The target is a ribosomal subunit interface protein from Leucothrix.

Target sequence: MQTTIHSNDFTLTDALENFIKQQVSQSMAKCSDKIESLKIRLKDVNDPKQVKECSVEVRLAHQAPIVVSKRSDNAYASIREAVSRASRTTLRRVKKRRVKKAGLQL

Starting minibinder: SLPRYTVTFRGRTMRKTFAEWEELSDELEYIYVNDIDASPYGGLSDDELDQFLDLIMDVLMAA

Folding the sequences together gives this model.
């Protein structure tokens, strides 16, 4: 699983980068063998307020990617929520694929 | 004619075909991923929506 972090006009400290890597490692563990790549985008949305946005794109083989975006006044919160929601959606998507595959064999 | 599957959530019992549950699951997942207002579905919180999606998944997995 390849993970890429993009930060335009957003200060990506070492602490924040380590937090992202830890969240990804913990939350995506169950489906990491099904994920081709993970792209995380951090954005500081200054209009109308100081809002921190985290977008998570999960690329899966032979399927449309899953894209989750969360906004918060706290960068750690936006990352935690986006990664968590992305992992929940990915896990359900992977489970559906297994059921559909098994039904076709019958 | 088609079999119907039952989900009970927040004290409400719903009976739908497999295809209807599958379609609702896709719609609710879209709402969940995009942080859309869930007012048509009783104003579910993020945690409630996640829980409801898991219950629907249990039906889809068991059928």
């Amino acid at each position: 699983m390849q993970t890429t972090i993009h930060s335009n006009d957003f200060t990506l400290t070492d602490a924040l980068e380590n937090f992202i890597k830890q969240q990804v490692s913990q939350s995506m563990a169950k489906c990491s063998d099904k994920i081709e790549s993970l792209k995380i985008r951090l954005k500081d949305v200054n209009d109308p307020k100081q809002v921190k946005e985290c977008s998570v794109e999960v690329r899966l083989a032979h399927q449309a990617p899953i894209v989750v975006s969360k906004r918060s006044d706290n960068a750690y919160a936006s990352i935690r929520e986006a990664v968590s929601r992305a992992s929940r959606t990915t896990l359900r998507r992977v489970k559906k694929r297994r059921v559909k595959k098994a039904g076709l064999q019958l | 004619s088609l079999p119907r599957y039952t989900v009970t959530f927040r004290g409400r019992t719903m009976r739908k075909t497999f295809a209807e549950w599958e379609e609702l699951s896709d719609e609710l997942e879209y709402i969940y991923v995009n942080d859309i207002d869930a007012s048509p579905y009783g104003g579910l919180s993020d945690d409630e929506l996640d829980q409801f999606l898991d219950l629907i998944m249990d039906v889809l997995m068991a059928a």

Every structure and outcome here is a computer prediction, and none has been tested at the bench.

## Along both helices

The first candidate changes the binder's V to M at position 33, D to E at 46, L to A at 53 and L to M at 60. V33, in the first helix, rests on the target's V68 and T89. In the second helix, D46 forms salt bridges with K70 and R85, L53 leans on R92, and L60 grazes K96 and V99. How does the combination fare?

It scores below the starting design, which remains the incumbent. E46 and A53 keep their partners and M60 meets K96, but M33 shifts to the target's I66 and V67, while the binder's E29 trades R92 for R93. No single swap can be blamed.

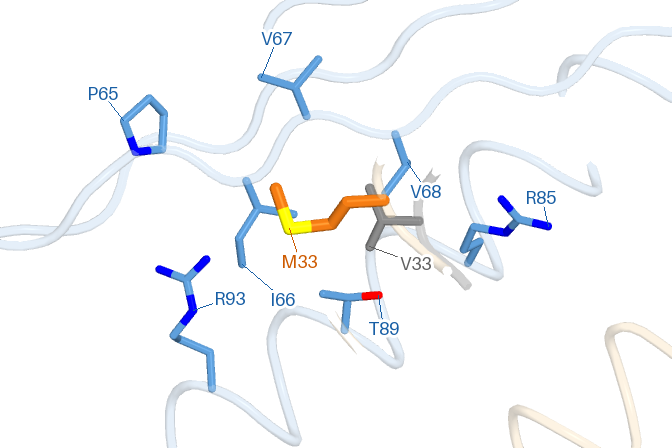
V to M at position 33 near V68 and T89, with the old side chain gray, the new one orange and target residues blue. Dashes in these pictures mark polar contacts in a single prediction; only those that persist from model to model count as bonds in the text.

## Facing K96 and R92

The binder's S25 hydrogen-bonds to the target's K96, D26 pairs with the same lysine, and D50 pairs with R88 and R92. What happens with S to Y at position 25, D to E at 26, D to Q at 50 and L to D at 53, against R92?

The candidate ranks far lower, with no reliable binding pose. Losing the charge at 50 may contribute.

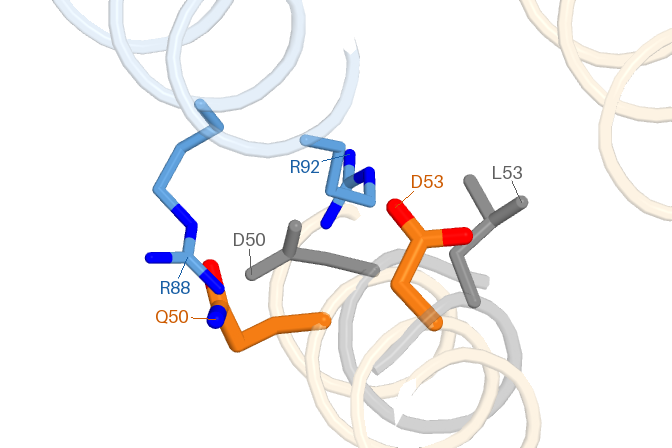
D to Q at 50 and L to D at 53 near R88 and R92, overlaid on the incumbent's pose.

## Reversing a charge

The binder's E29, in the first helix, hydrogen-bonds to the target's T89 and forms a salt bridge with R92. What does E to K at position 29 do?

It is predicted to be very harmful, leaving the binder's placement uncertain. The lysine probably both forfeits an attraction and repels the nearby arginines.

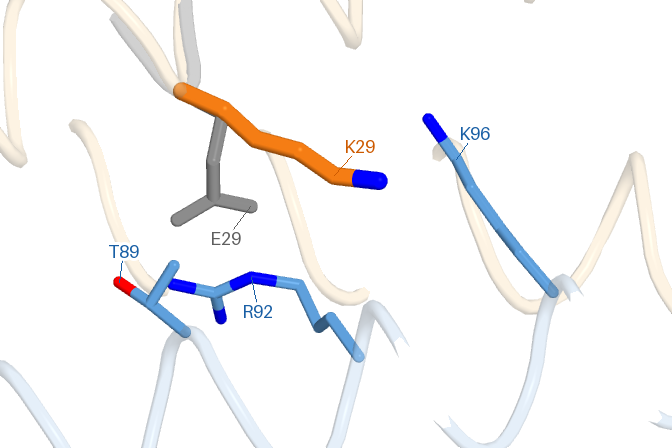
E to K at 29 near T89, R92 and K96, overlaid on the incumbent's pose.

## The nonpolar contacts

The binder's M61 lies against the target's K95 and V99. What if M to K at position 61 joins V to I at 33, L to Q at 53 and L to V at 60, altering the contacts with V68, R92 and K96 too?

This candidate underperforms badly in silico and has no dependable pose. A lysine beside the target's K95 is a plausible culprit, though it is not tested alone.

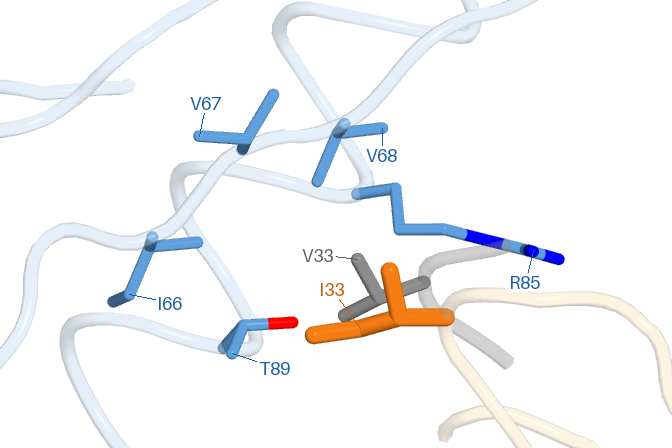
V to I at 33 near V68 and T89.

## An acid at 33

The binder's V33 touches V68 and T89 on a target rich in positive charge. How does V to E at position 33 compare?

It scores below the incumbent. E33 keeps T89 but loses V68, suggesting that this spot prefers nonpolar packing to extra charge.

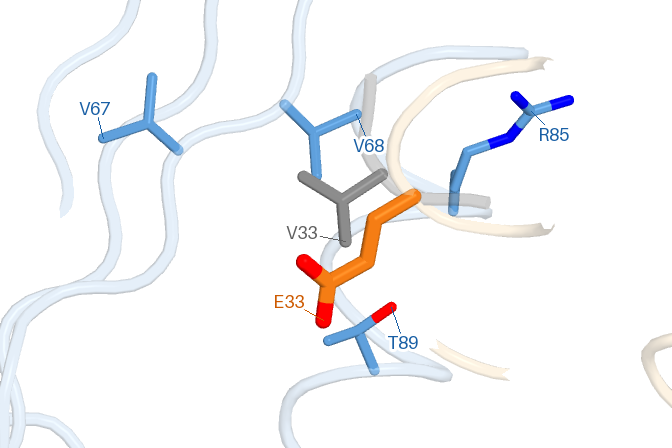
V to E at 33 near V68 and T89.

## Aromatic rings

The binder's Y32 packs against the target's R85, with a backbone hydrogen bond as well. D35, in a loop, pairs with K70 and R85, and D54, in the second helix, with R88 and R92. What comes of Y to F at position 32, D to W at 35, D to W at 54 and M to Q at 61, beside V99?

The candidate ranks much lower and finds no convincing pose. Bulky rings probably cannot replace the acids' attraction to this surface.

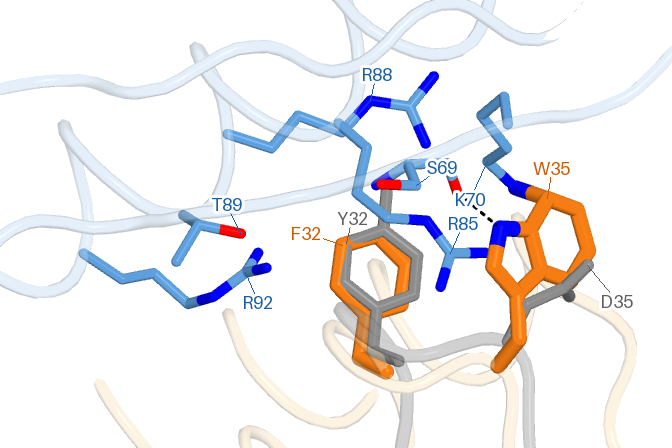
Y to F at 32 and D to W at 35 near K70 and R85.

## Valine at 54

What about D to V at position 54 alone, where the binder's aspartate bridges the target's R88 and R92?

The swap is predicted to be severely harmful, and the pose becomes unreliable. Valine offers the arginines no countercharge and is a mediocre helix former, either of which could matter.

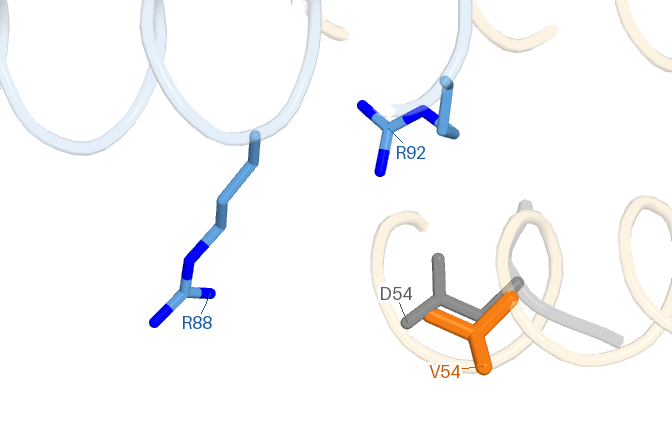
D to V at 54 near R88 and R92.

## Neutral side chains

Take V to A at position 33, D to I at 35, D to S at 46 and D to A at 54. The binder's valine touches V68, and its aspartates engage K70, R85, R88 and R92. Where does this candidate land?

It lands far below the incumbent, without a trustworthy pose. The change at 54 may be enough, given the valine result.

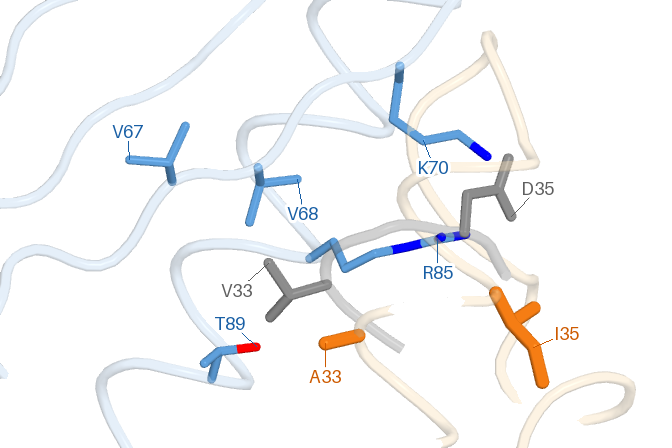
V to A at 33 and D to I at 35 near V68, K70 and R85, overlaid on the incumbent's pose.

## Neighboring alanines

The binder's Y32 and V33 cover the target's R85, V68 and T89, while D54 holds R88 and R92 and M61 touches K95 and V99. What follows from Y to A at position 32, V to A at 33, D to T at 54 and M to Q at 61?

The candidate underperforms heavily in silico. The alanines make backbone hydrogen bonds with K70 and S69, but T54 only brushes R92, Q61 keeps just V99, and D35 lets go of R85. The new contacts apparently cannot offset the losses.

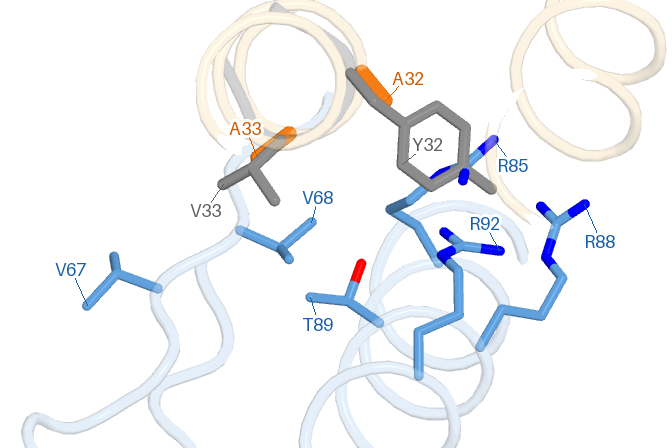
Y to A at 32 and V to A at 33 near V68, R85 and T89.

## A longer acid

The binder's D50 forms salt bridges with the target's R88 and R92. What does D to E at position 50, adding just a methylene, change?

It scores far below the incumbent, with no credible pose. Since the charge is preserved, the acid's reach probably matters too.

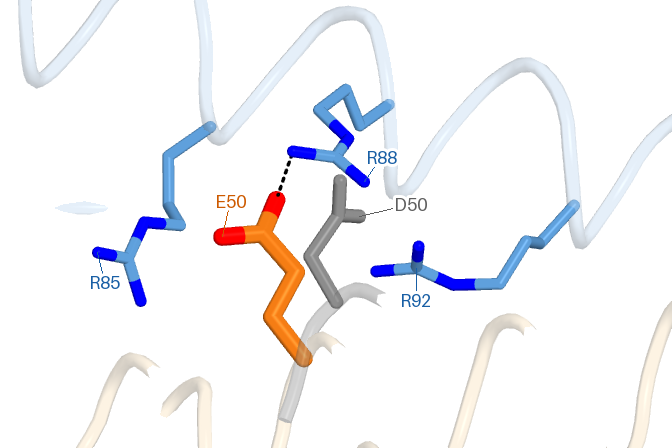
D to E at 50 near R88 and R92.

## Along the target's helix

The binder's D26, Y32, D50 and D54 contact the target's K96, R85, R88 and R92. How about D to N at position 26, Y to W at 32, D to V at 50 and D to E at 54?

This ranks far lower, and the docking is uncertain. Positions 50 and 54 have each proved sensitive alone, making them the natural suspects.

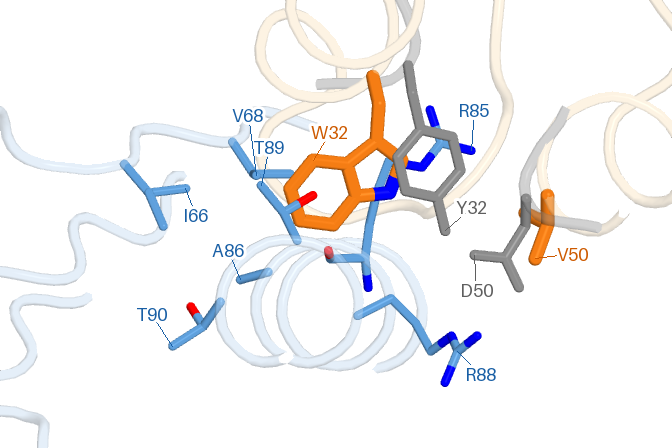
Y to W at 32 and D to V at 50 near R85 and R88, overlaid on the incumbent's pose.

## Around R92

The binder's E29, L53 and D54 all meet the target's R92, and D46 meets K70 and R85. What results from E to Q at position 29, D to P at 46, L to W at 53 and D to R at 54?

The set is predicted to be very harmful, yielding no firm pose. Removing acids and pointing an arginine at arginines probably undermines the charge match.

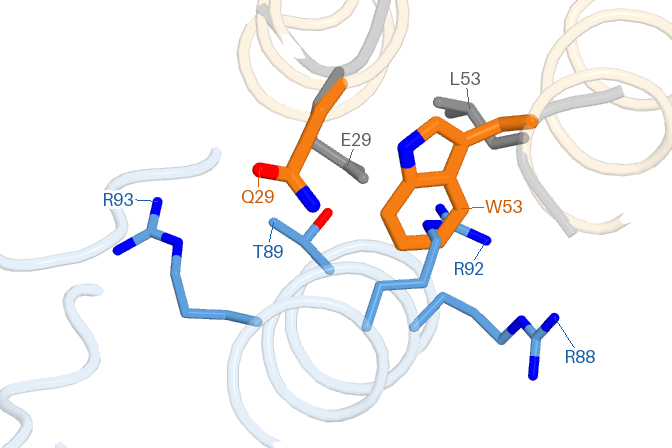
E to Q at 29 and L to W at 53 near T89 and R92, overlaid on the incumbent's pose.

## Proline at 25

The binder's S25 hydrogen-bonds to the target's K96 from the first helix. What is the effect of S to P at position 25?

The candidate scores far below the incumbent and cannot be placed reliably. Proline lacks both the hydroxyl and a backbone NH, so it may distort the helix besides losing the contact.

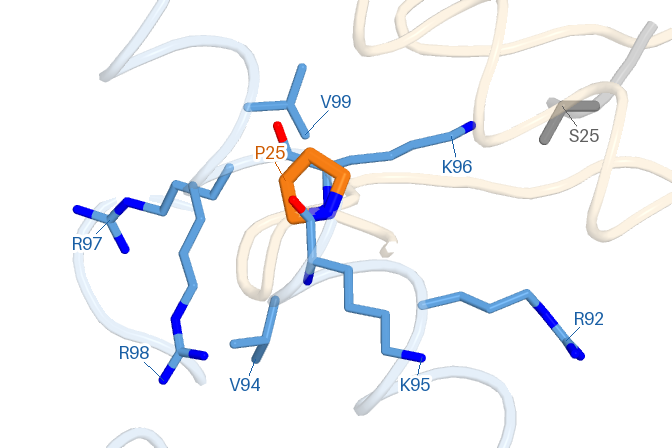
S to P at 25 near K96, overlaid on the incumbent's pose.

## Arginine at 29

Arginine is long and a versatile hydrogen-bond donor. How does E to R at position 29 fare against the target's T89 and R92, the glutamate's partners?

It underperforms sharply in silico, with no settled pose. As with lysine, repulsion is a likely cause.

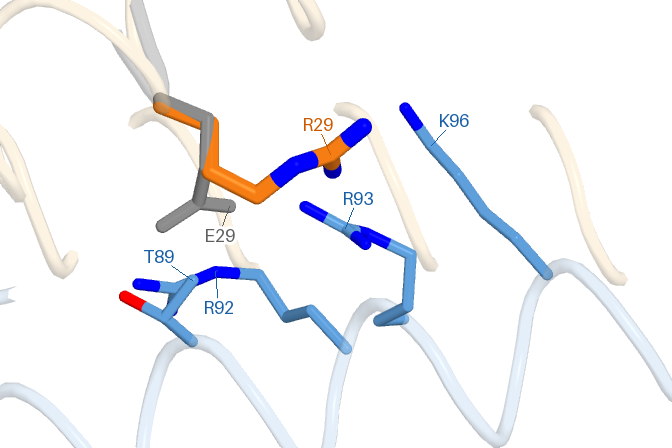
E to R at 29 near T89, R92 and R93, overlaid on the incumbent's pose.

## Isoleucine at 29

The binder's E29 also packs against T89 while pairing with R92. What about a purely nonpolar choice, E to I at position 29?

It ranks far lower, again without a dependable pose. Repulsion cannot explain this one, so the acid itself appears to be needed.

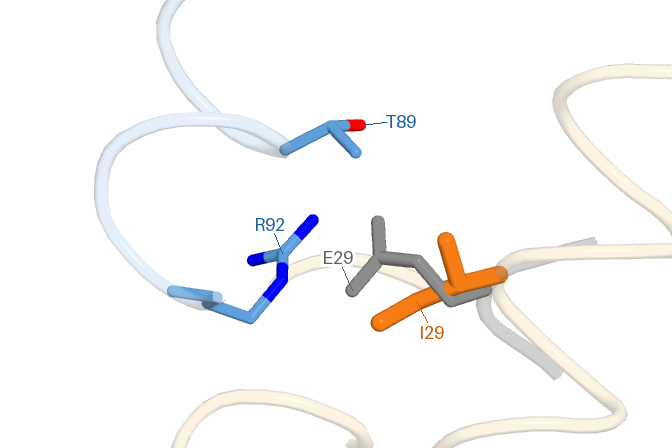
E to I at 29 near T89 and R92, overlaid on the incumbent's pose.

## Serine at 46

The binder's D46 shares the target's K70 and R85 with D35. What does D to S at position 46 do by itself?

It outperforms the incumbent in silico and takes its place. S46 hydrogen-bonds to R85, D35 now packs against that arginine, and E29 moves its salt bridge from R92 to R93. Perhaps D35 supplies enough charge here. This swap also appeared in a group that ranked far lower, so a group's result says little about each member.

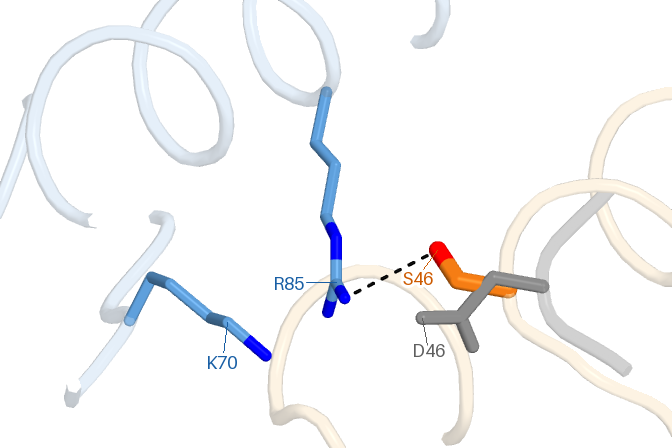
D to S at 46 near K70 and R85.

## In and beside the interface

With S46 in place, consider A to E at position 19, V to I at 33, L to I at 49 and L to Q at 53. The binder's A19 and L49 have no steady target partner, V33 touches V68, S69 and T89, and L53 leans on R92. How does this compare?

It scores above the incumbent, and all four swaps are kept. Q53 adds a hydrogen bond to its packing on R92, I33 keeps V68 and T89 but loses a backbone bond to S69, and E19 and I49 make no lasting contact. The glutamine may help, but credit cannot be divided. I33 and Q53 also appeared in a far lower-ranked candidate, so their company evidently matters.

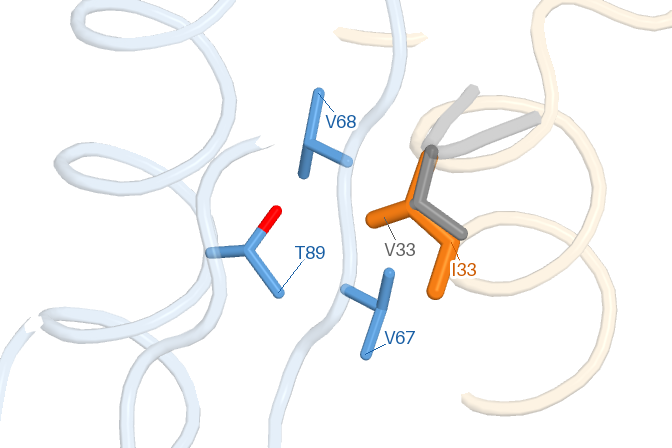
V to I at 33 near V68 and T89.

## What the target wants

That candidate is the best overall. Carrying E19, I33, S46, I49 and Q53, it ranks far higher than the start and has a confidently predicted interface.

Final minibinder: SLPRYTVTFRGRTMRKTFEEWEELSDELEYIYINDIDASPYGGLSSDEIDQFQDLIMDVLMAA

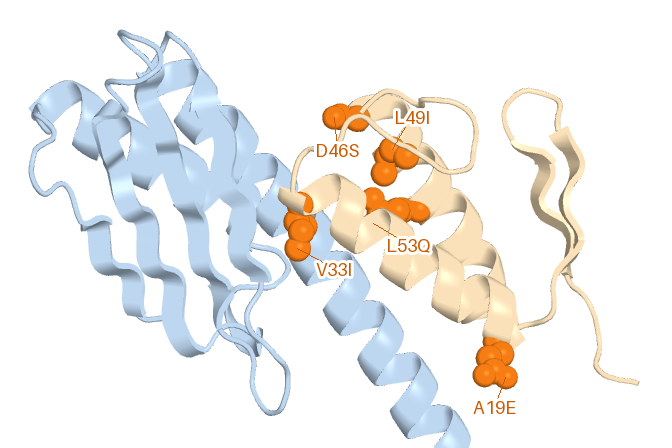
The final complex, with the target pale blue, the binder pale orange and side chains that differ from the start as orange spheres.

The predictions favor well-placed acids facing the target's basic helix. The clearest cases are the binder's E29, near R92 and R93, and D50 and D54, against R88 and R92. D26 at K96 and D35 at K70 and R85 extend the pattern, though neither is tested alone.

Around these, the favored design has neutral polar groups at 25, 46 and 53 that hydrogen-bond to K96, R85 and R92. Packing comes from Y32 on R85, a branched nonpolar residue at 33 on V68 and T89, and methionines at 57 and 61 along the stretch from R92 to V99.

The predictions argue against positive or nonpolar residues at 29, a longer acid at 50, dropping the aspartate at 54, proline at 25 and glutamate at 33. Where the negative charge sits seems to matter more than how much there is.